The starting design is a nanobody that sits across a loop and a helix of its target, PTS transporter subunit EIIA from Erysipelothrix.

Target sequence: MFSKKLIAIDVAINNKNDAIDYLIDLAHRAGYLSNSEMFKTAVLEREASISTNVGLGVAIPHGKSQSVSDAFIAMIRPVNPIQWDDDSKDEAVGLIFLIGVSEDSDTLHLKYISEISKMLIHADFRQKLHDAASIHEIYTLFTEKEHS

Starting nanobody: QVQLVESGGGLVQAGGSLRLSCAASGRTSRVSFIGWFRQAPGKEREIVGAIILALGVPYYADSVRGRVTISRDYAQNTVYLQMNSLKPEDTAVYYCAAMLKSSRGEVSSADAYAYWGQGTQVTVSS

Predicted starting complex, target first:
């Protein structure tokens, strides 16, 4: 589910909507979405219910939609951390993960959220993601964490 | 402001089970994690586990992995700590605590949590 095509770093975005649009475009270009607009609607509906700002500078927007051809996790790291919610006291979000699953996948999104959260809860792992100089380095961090 | 109230502590025999509750009220939309900590006499508070309040995803300390479950009641902002196969070394005061989205600390560090409940005593007899 992790792919170098689904990772971007040093992205010039400044707000939540642009971050979500960028991530959806990554997933679409990589062949994971049959309909980006339909998927965006699902993601925004979930976000409006309860914000996916999980703290620690991390957000995990996600959606369940028939437009998802294959389940995926996409990641971006913006040039500057962004304000995700309307509270400037929050830690700005510098690591953003988009999760997409098919409509008929029951609870697969909960599994994906759990797997990524287990890695992201560790400050040293988040720091390695912030310090990474390339997409390959980030990809290796995720694959090495899975082998350990 | 977030207010936290623990309940469910008590005396239990080794091998038994106990379910603790943490009722959260106030500005819970600002909470990133609800953590469960414990403090045995003469020891520092240590994390038992935590839950990402918005997502319901739990994290468990290695010392209790496989014996505890953390869950939430979405409708009531109540977080539960189910403890099974209890041992005398689990005897401690158990606290729930709230980390805010403004915190930059570690999930396992007590210093990262801004609001704390009063604590509930769990005593496991042999």

With each chain numbered sequentially, CDR2 lies against target V54, I113, S114 and I121. CDR1 touches target L56 and I121 and forms salt bridges with D87 and D90, while CDR3 reaches target N53, K89, E91, I121 and A123. Every structure and outcome here is a model prediction, and experiments might disagree. Each step makes replacements in the incumbent, the best design so far.

## Step 1: M99I, E106V

What do two branched side chains do in CDR3? M99 grazes target L56, and E106 rests on target A123. The variant comes out behind in the prediction. Neither replacement keeps a steady contact, perhaps for lack of reach.

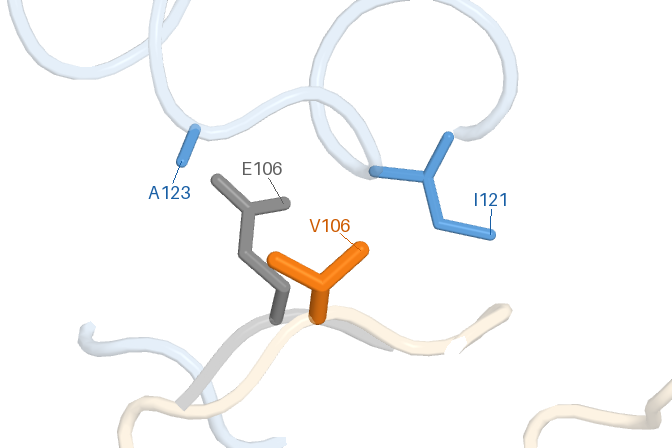
E106V near target I121 and A123, with the old side chain gray, the new one orange and target residues blue. Only one of the repeated predictions is pictured each time, with dashes for its possible hydrogen bonds; the text goes by what most predictions agree on, which may be fewer bonds.

## Step 2: I52T, E106I

How do I52T and E106I fare together? I52 in CDR2 covers target V54, while E106 meets target A123. The prediction puts this pair behind. Both contacts vanish, and the smaller, polar threonine probably covers a valine poorly.

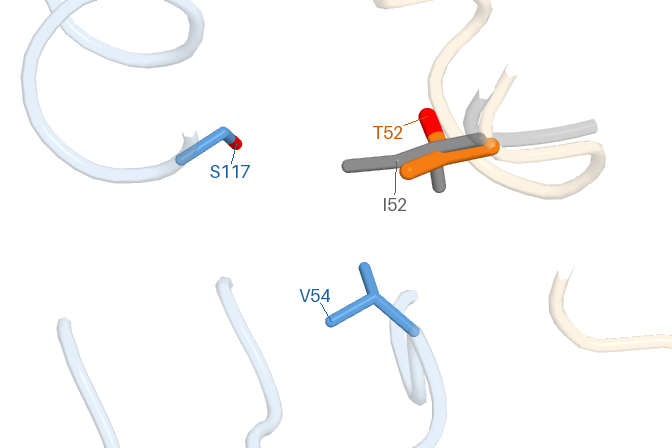
I52T with target V54 and S117.

## Step 3: R30P, S32I, S103I

What follows from three nonpolar replacements? R30 forms salt bridges with target D87 and D90, S32 skims target V54 and G55, and S103 brushes target E91. This design falls far behind. I32 presses on target V54 and G55, but the R30 bridges go and K101 leaves target N53. Bulk beside the target loop may disturb the fit.

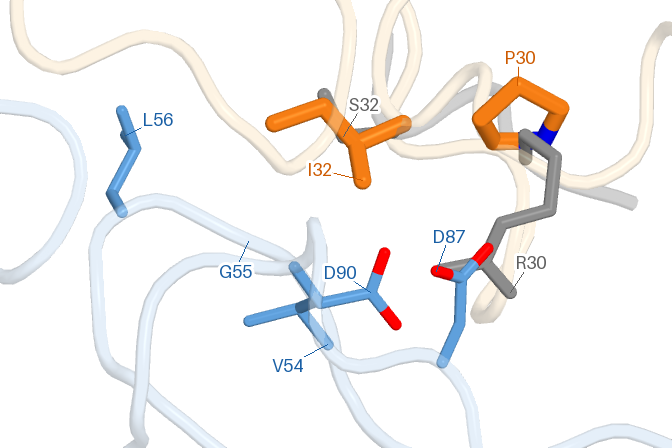
S32I and R30P with target V54, G55, L56, D87 and D90.

## Step 4: R30Y, R104Y, V107Y

How do three tyrosines compare? They replace R30, paired with target D87 and D90, R104, against target E91, and V107, against target I121. The prediction is about level. Y104 meets target L56 and G57 and hydrogen-bonds with A92 and R126, while Y107 keeps target I121. These gains may offset the lost salt bridges.

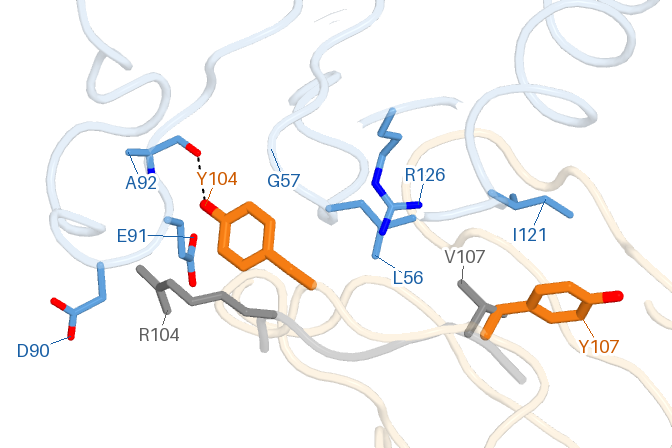
R104Y and V107Y with target L56, G57, A92, I121 and R126.

## Step 5: V57N, K101H, S102H

What happens with an asparagine and two histidines? V57 lies on target S114, K101 touches target N53 and bonds backbone to backbone with E91, and S102 meets target K89. The result lands far behind. No reliable pose emerges, so contacts cannot explain it.

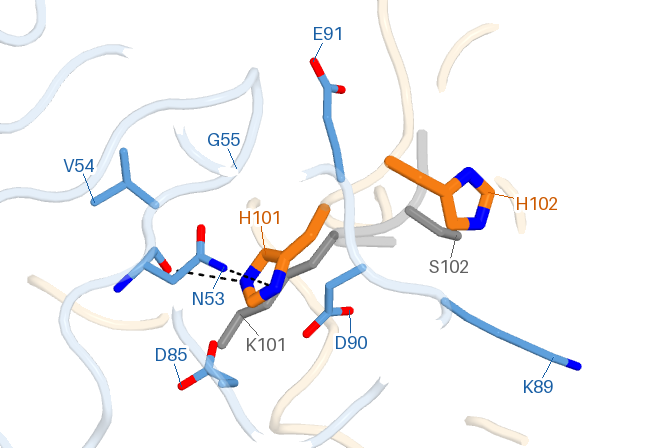
K101H and S102H with target N53, K89, D90 and E91.

## Step 6: F33W, S102A

What does a larger ring do alongside a smaller side chain? F33 in CDR1 spans target L56 and I121, and S102 touches target K89. Neither design pulls ahead. W33 keeps target I121 and hydrogen-bonds to the V54 backbone, apparently a fair trade, while A102 makes only glancing contact.

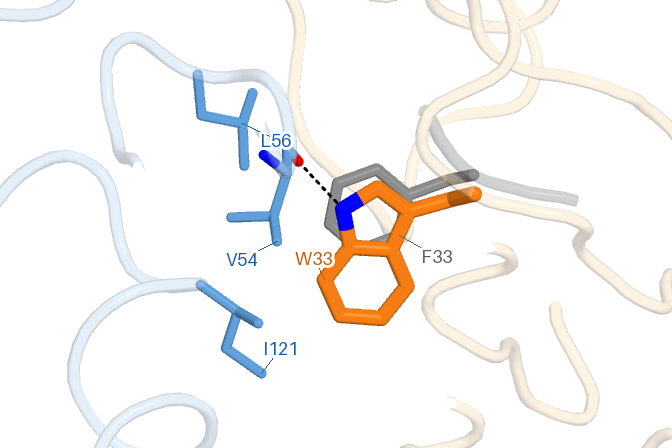
F33W with target V54, L56 and I121.

## Step 7: R30K, A54I

How does the interface take R30K and A54I? R30 bridges target D87 and D90, and A54 in CDR2 skims target R46, I50 and S51. The prediction is roughly a tie. K30 keeps the D87 bridge, and I54 settles on target I50, T52 and V54. Framework Y74 loses target I50, so one contact may simply displace another.

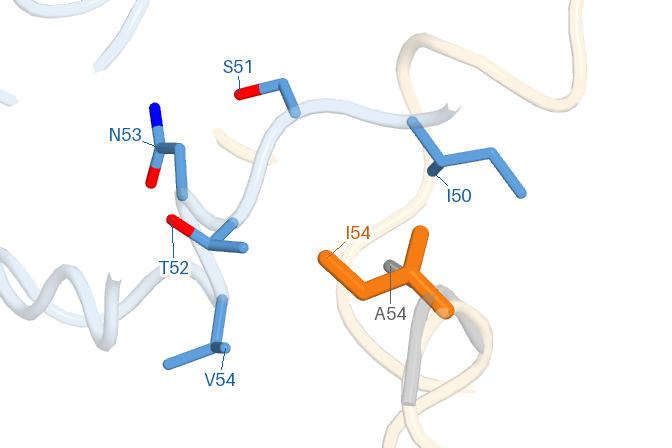
A54I with target I50, T52 and V54.

## Step 8: V57T, G105R, V107L

What comes of exchanging two valines and a glycine? V57 touches target S114, G105 grazes target L56, and V107 rests on target I121. The variant comes out behind. T57 keeps its partner and R105 adds little, while L107 only brushes target I121, a possible cause.

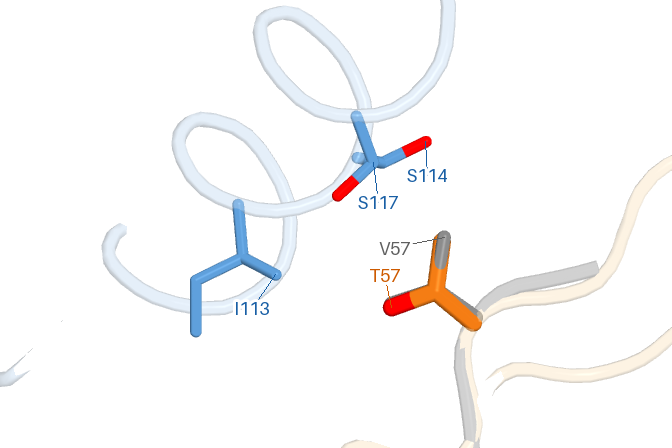
V57T with target I113, S114 and S117.

## Step 9: L55Y, E106S

What is the effect of L55Y with E106S? L55 in CDR2 sits on target V54 and I113, and E106 on target A123. In the prediction, the pair trails by a wide margin. Y55 adds target T52 and H62, including a hydrogen bond to the T52 backbone, but S106 loses contact and Y74 leaves target I50. The ring may be too bulky, or the glutamate may be missed.

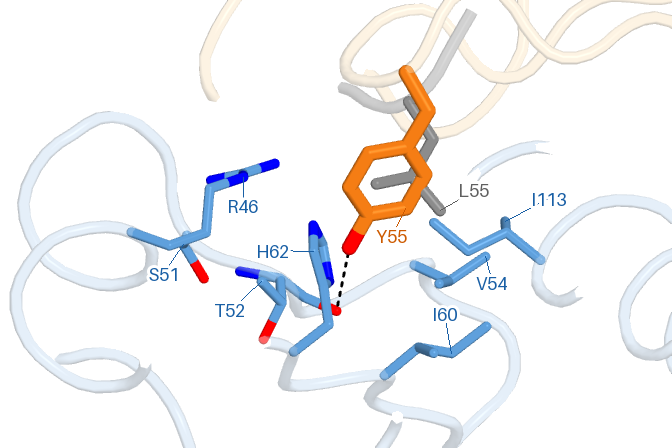
L55Y with target T52, V54, H62 and I113.

## Step 10: I52L, K101D

How does an isomer swap combine with a charge reversal? I52 covers target V54, and K101 meets target N53 and E91. The design ends far behind, without a dependable pose. Aspartate might be repelled by target D85, D90 and E91, though I52L could also contribute.

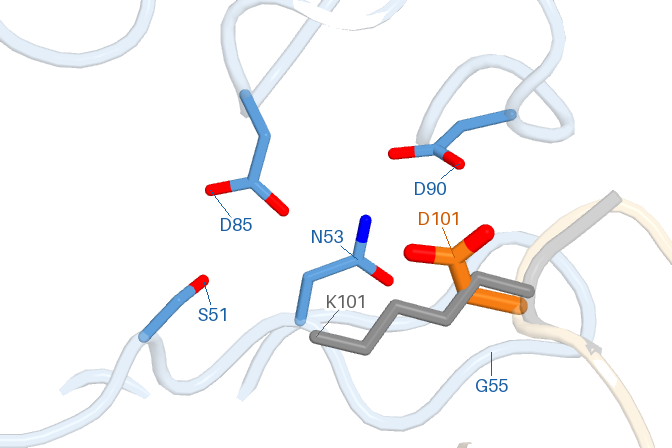
K101D, laid onto the earlier design's pose, with target N53, G55, D85 and D90.

## Step 11: F33Y, V57P

What do a hydroxyl and a proline change? F33 lies on target L56 and I121, and V57 on target S114. The prediction places the variant far behind. P57 touches target I113 and S114, but Y33 only skims the old partners. Its hydroxyl may fit that nonpolar patch poorly, or proline may distort CDR2.

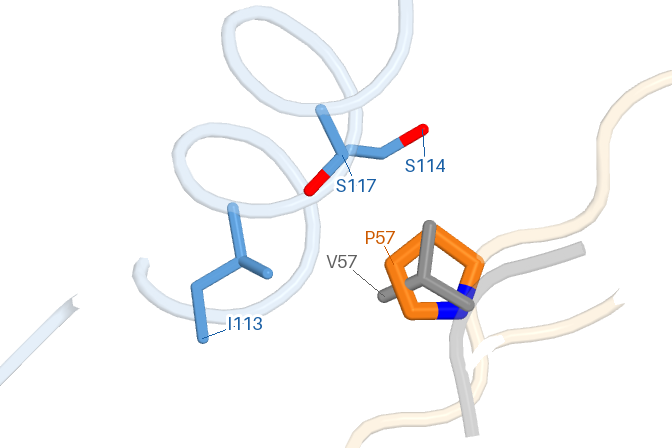
V57P with target I113, S114 and S117.

## Step 12: S32Y, I52H, R104K

What results from two new rings and a lysine? S32 grazes target V54 and G55, I52 covers target V54, and R104 meets target E91. This combination comes out far behind. Its pose is uncertain, so crowding around target V54 is only a guess.

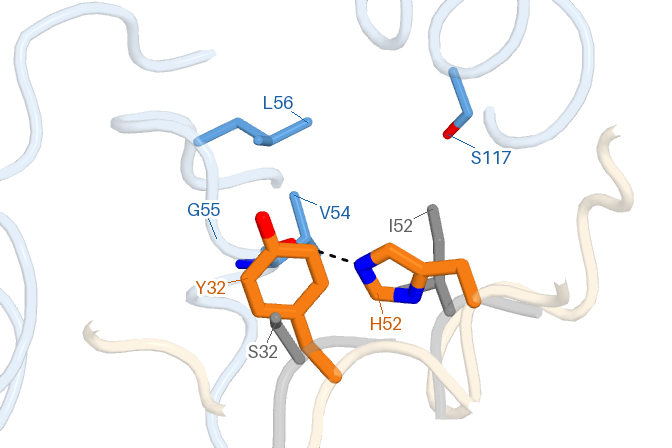
S32Y and I52H with target V54, G55, L56 and S117.

## Step 13: R30S, K101H

What happens when two positive side chains are replaced? R30 pairs with target D87 and D90, while K101 touches target N53 and E91. The variant comes out ahead in the prediction and becomes the incumbent, carrying both replacements forward. S30 has no steady contact, and H101 lies against target N53 and E91. L55 gains target T52 and I60, and R104 moves from target E91 to L56. This resettling may outweigh the lost bridges.

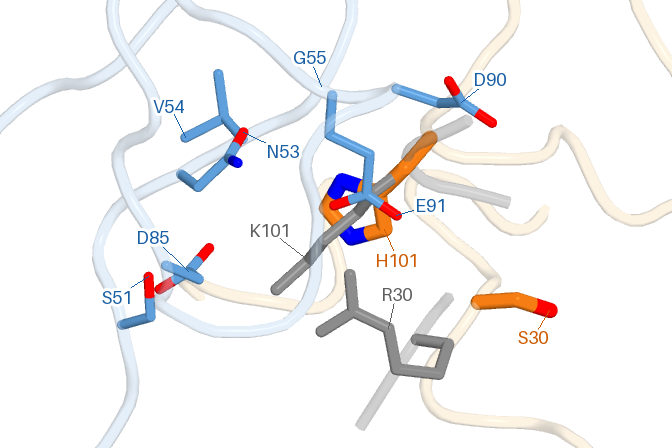
K101H and R30S with target N53, D85, D90 and E91.

## Step 14: S32I, V107T

How does the new incumbent respond to S32I and V107T? S32 skims target V54 and G55. V107 now touches target L56 and I121 and bonds to the I121 backbone. The pair drops far behind. I32 presses on target G55 and L56, T107 loses that bond and target L56, and R104 loses target L56, A92 and R126. Isoleucine may be pushing CDR3 aside, or threonine may anchor it poorly.

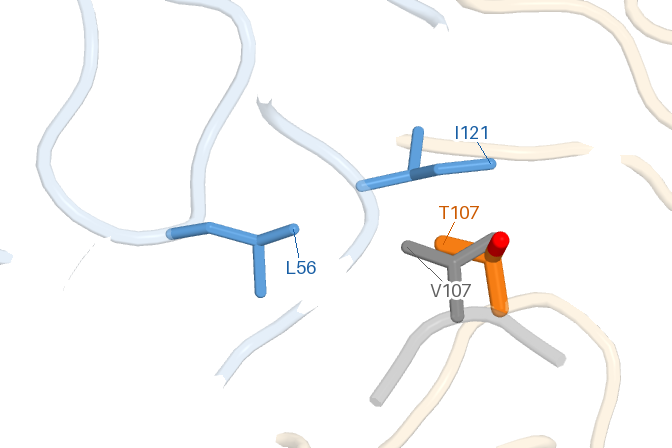
V107T with target L56 and I121.

## Step 15: S32G, M99L, H101K

What do glycine, leucine and a returning lysine do? S32 brushes target V54 and G55, M99 grazes target L56, and H101 meets target N53 and E91. The prediction puts this design ahead, and all three replacements enter the incumbent. L99 rests on target L56, K101 adds target G55, and S103 bonds backbone to backbone with target L56. Glycine may leave room for a closer approach, although no replacement is tested alone.

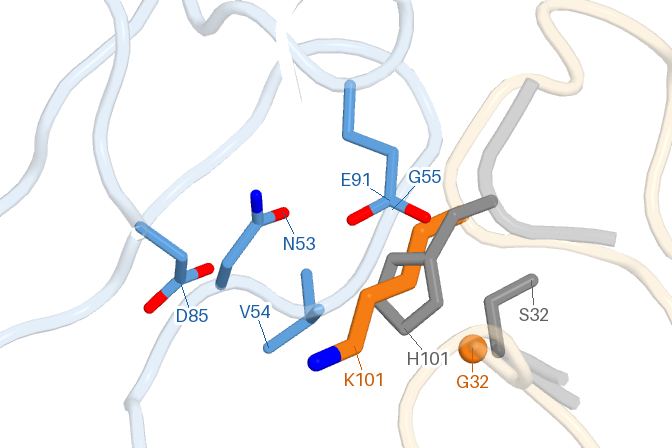
H101K and S32G with target N53, V54, G55 and E91.

## Step 16: F33V, S103I

How do two branched replacements fare here? F33 spans target L56 and I121, and S103 bonds to the target L56 backbone. The variant comes out far behind. V33 loses both partners, and backbone bonds disappear at I103 and V107. Valine is probably too short for the gap, and isoleucine may hinder backbone pairing.

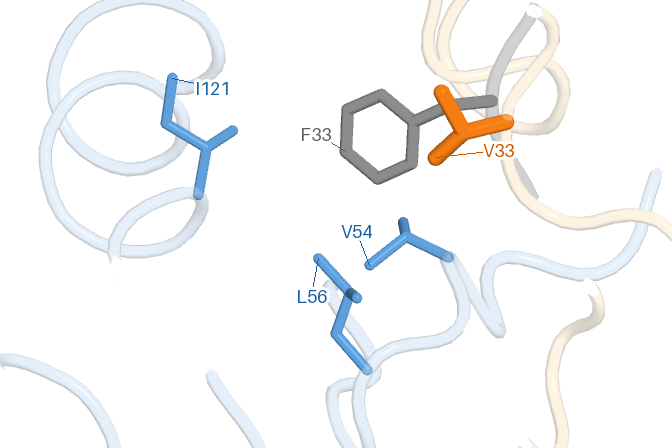
F33V with target V54, L56 and I121.

## What this target wants

The best design overall comes from step 15 and is far ahead of the start in the prediction. It carries R30S, S32G and M99L, with K101 restored.

Final nanobody: QVQLVESGGGLVQAGGSLRLSCAASGRTSSVGFIGWFRQAPGKEREIVGAIILALGVPYYADSVRGRVTISRDYAQNTVYLQMNSLKPEDTAVYYCAALLKSSRGEVSSADAYAYWGQGTQVTVSS

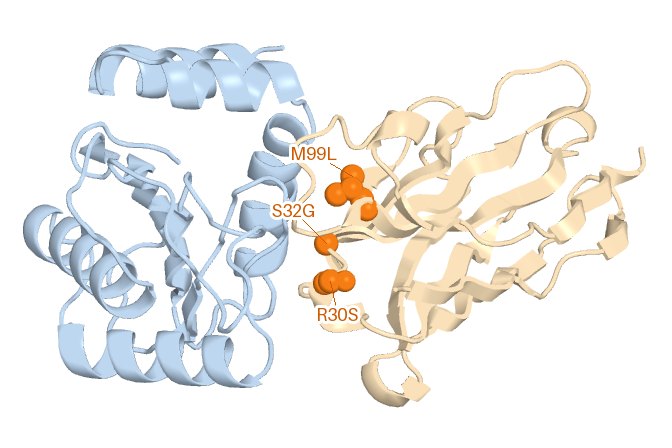
The final complex, with the target pale blue, the binder pale orange and side chains that differ from the start as orange spheres.

The predictions favor nonpolar cover for target V54, L56, I113 and I121, supplied by binder F33, I52, L55, V57, Y59, L99 and V107. They also favor CDR3 lying close enough for hydrogen bonds: S103 with target L56, R104 with target A92 and R126, G105 with target R126, E106 with target H122 and A123, and V107 with target I121. Binder position 32 appears to need a small residue, and 101 suits lysine or, in one setting, histidine. The salt bridges from binder position 30 look dispensable.

The predictions discourage bulk at binder position 32, isoleucine at 103, an acid at 101, tyrosine or valine at 33, leucine or threonine at 107, and the replacements tried for I52, L55, V57 and E106. Because replacements always came in groups, each of these preferences is an inference.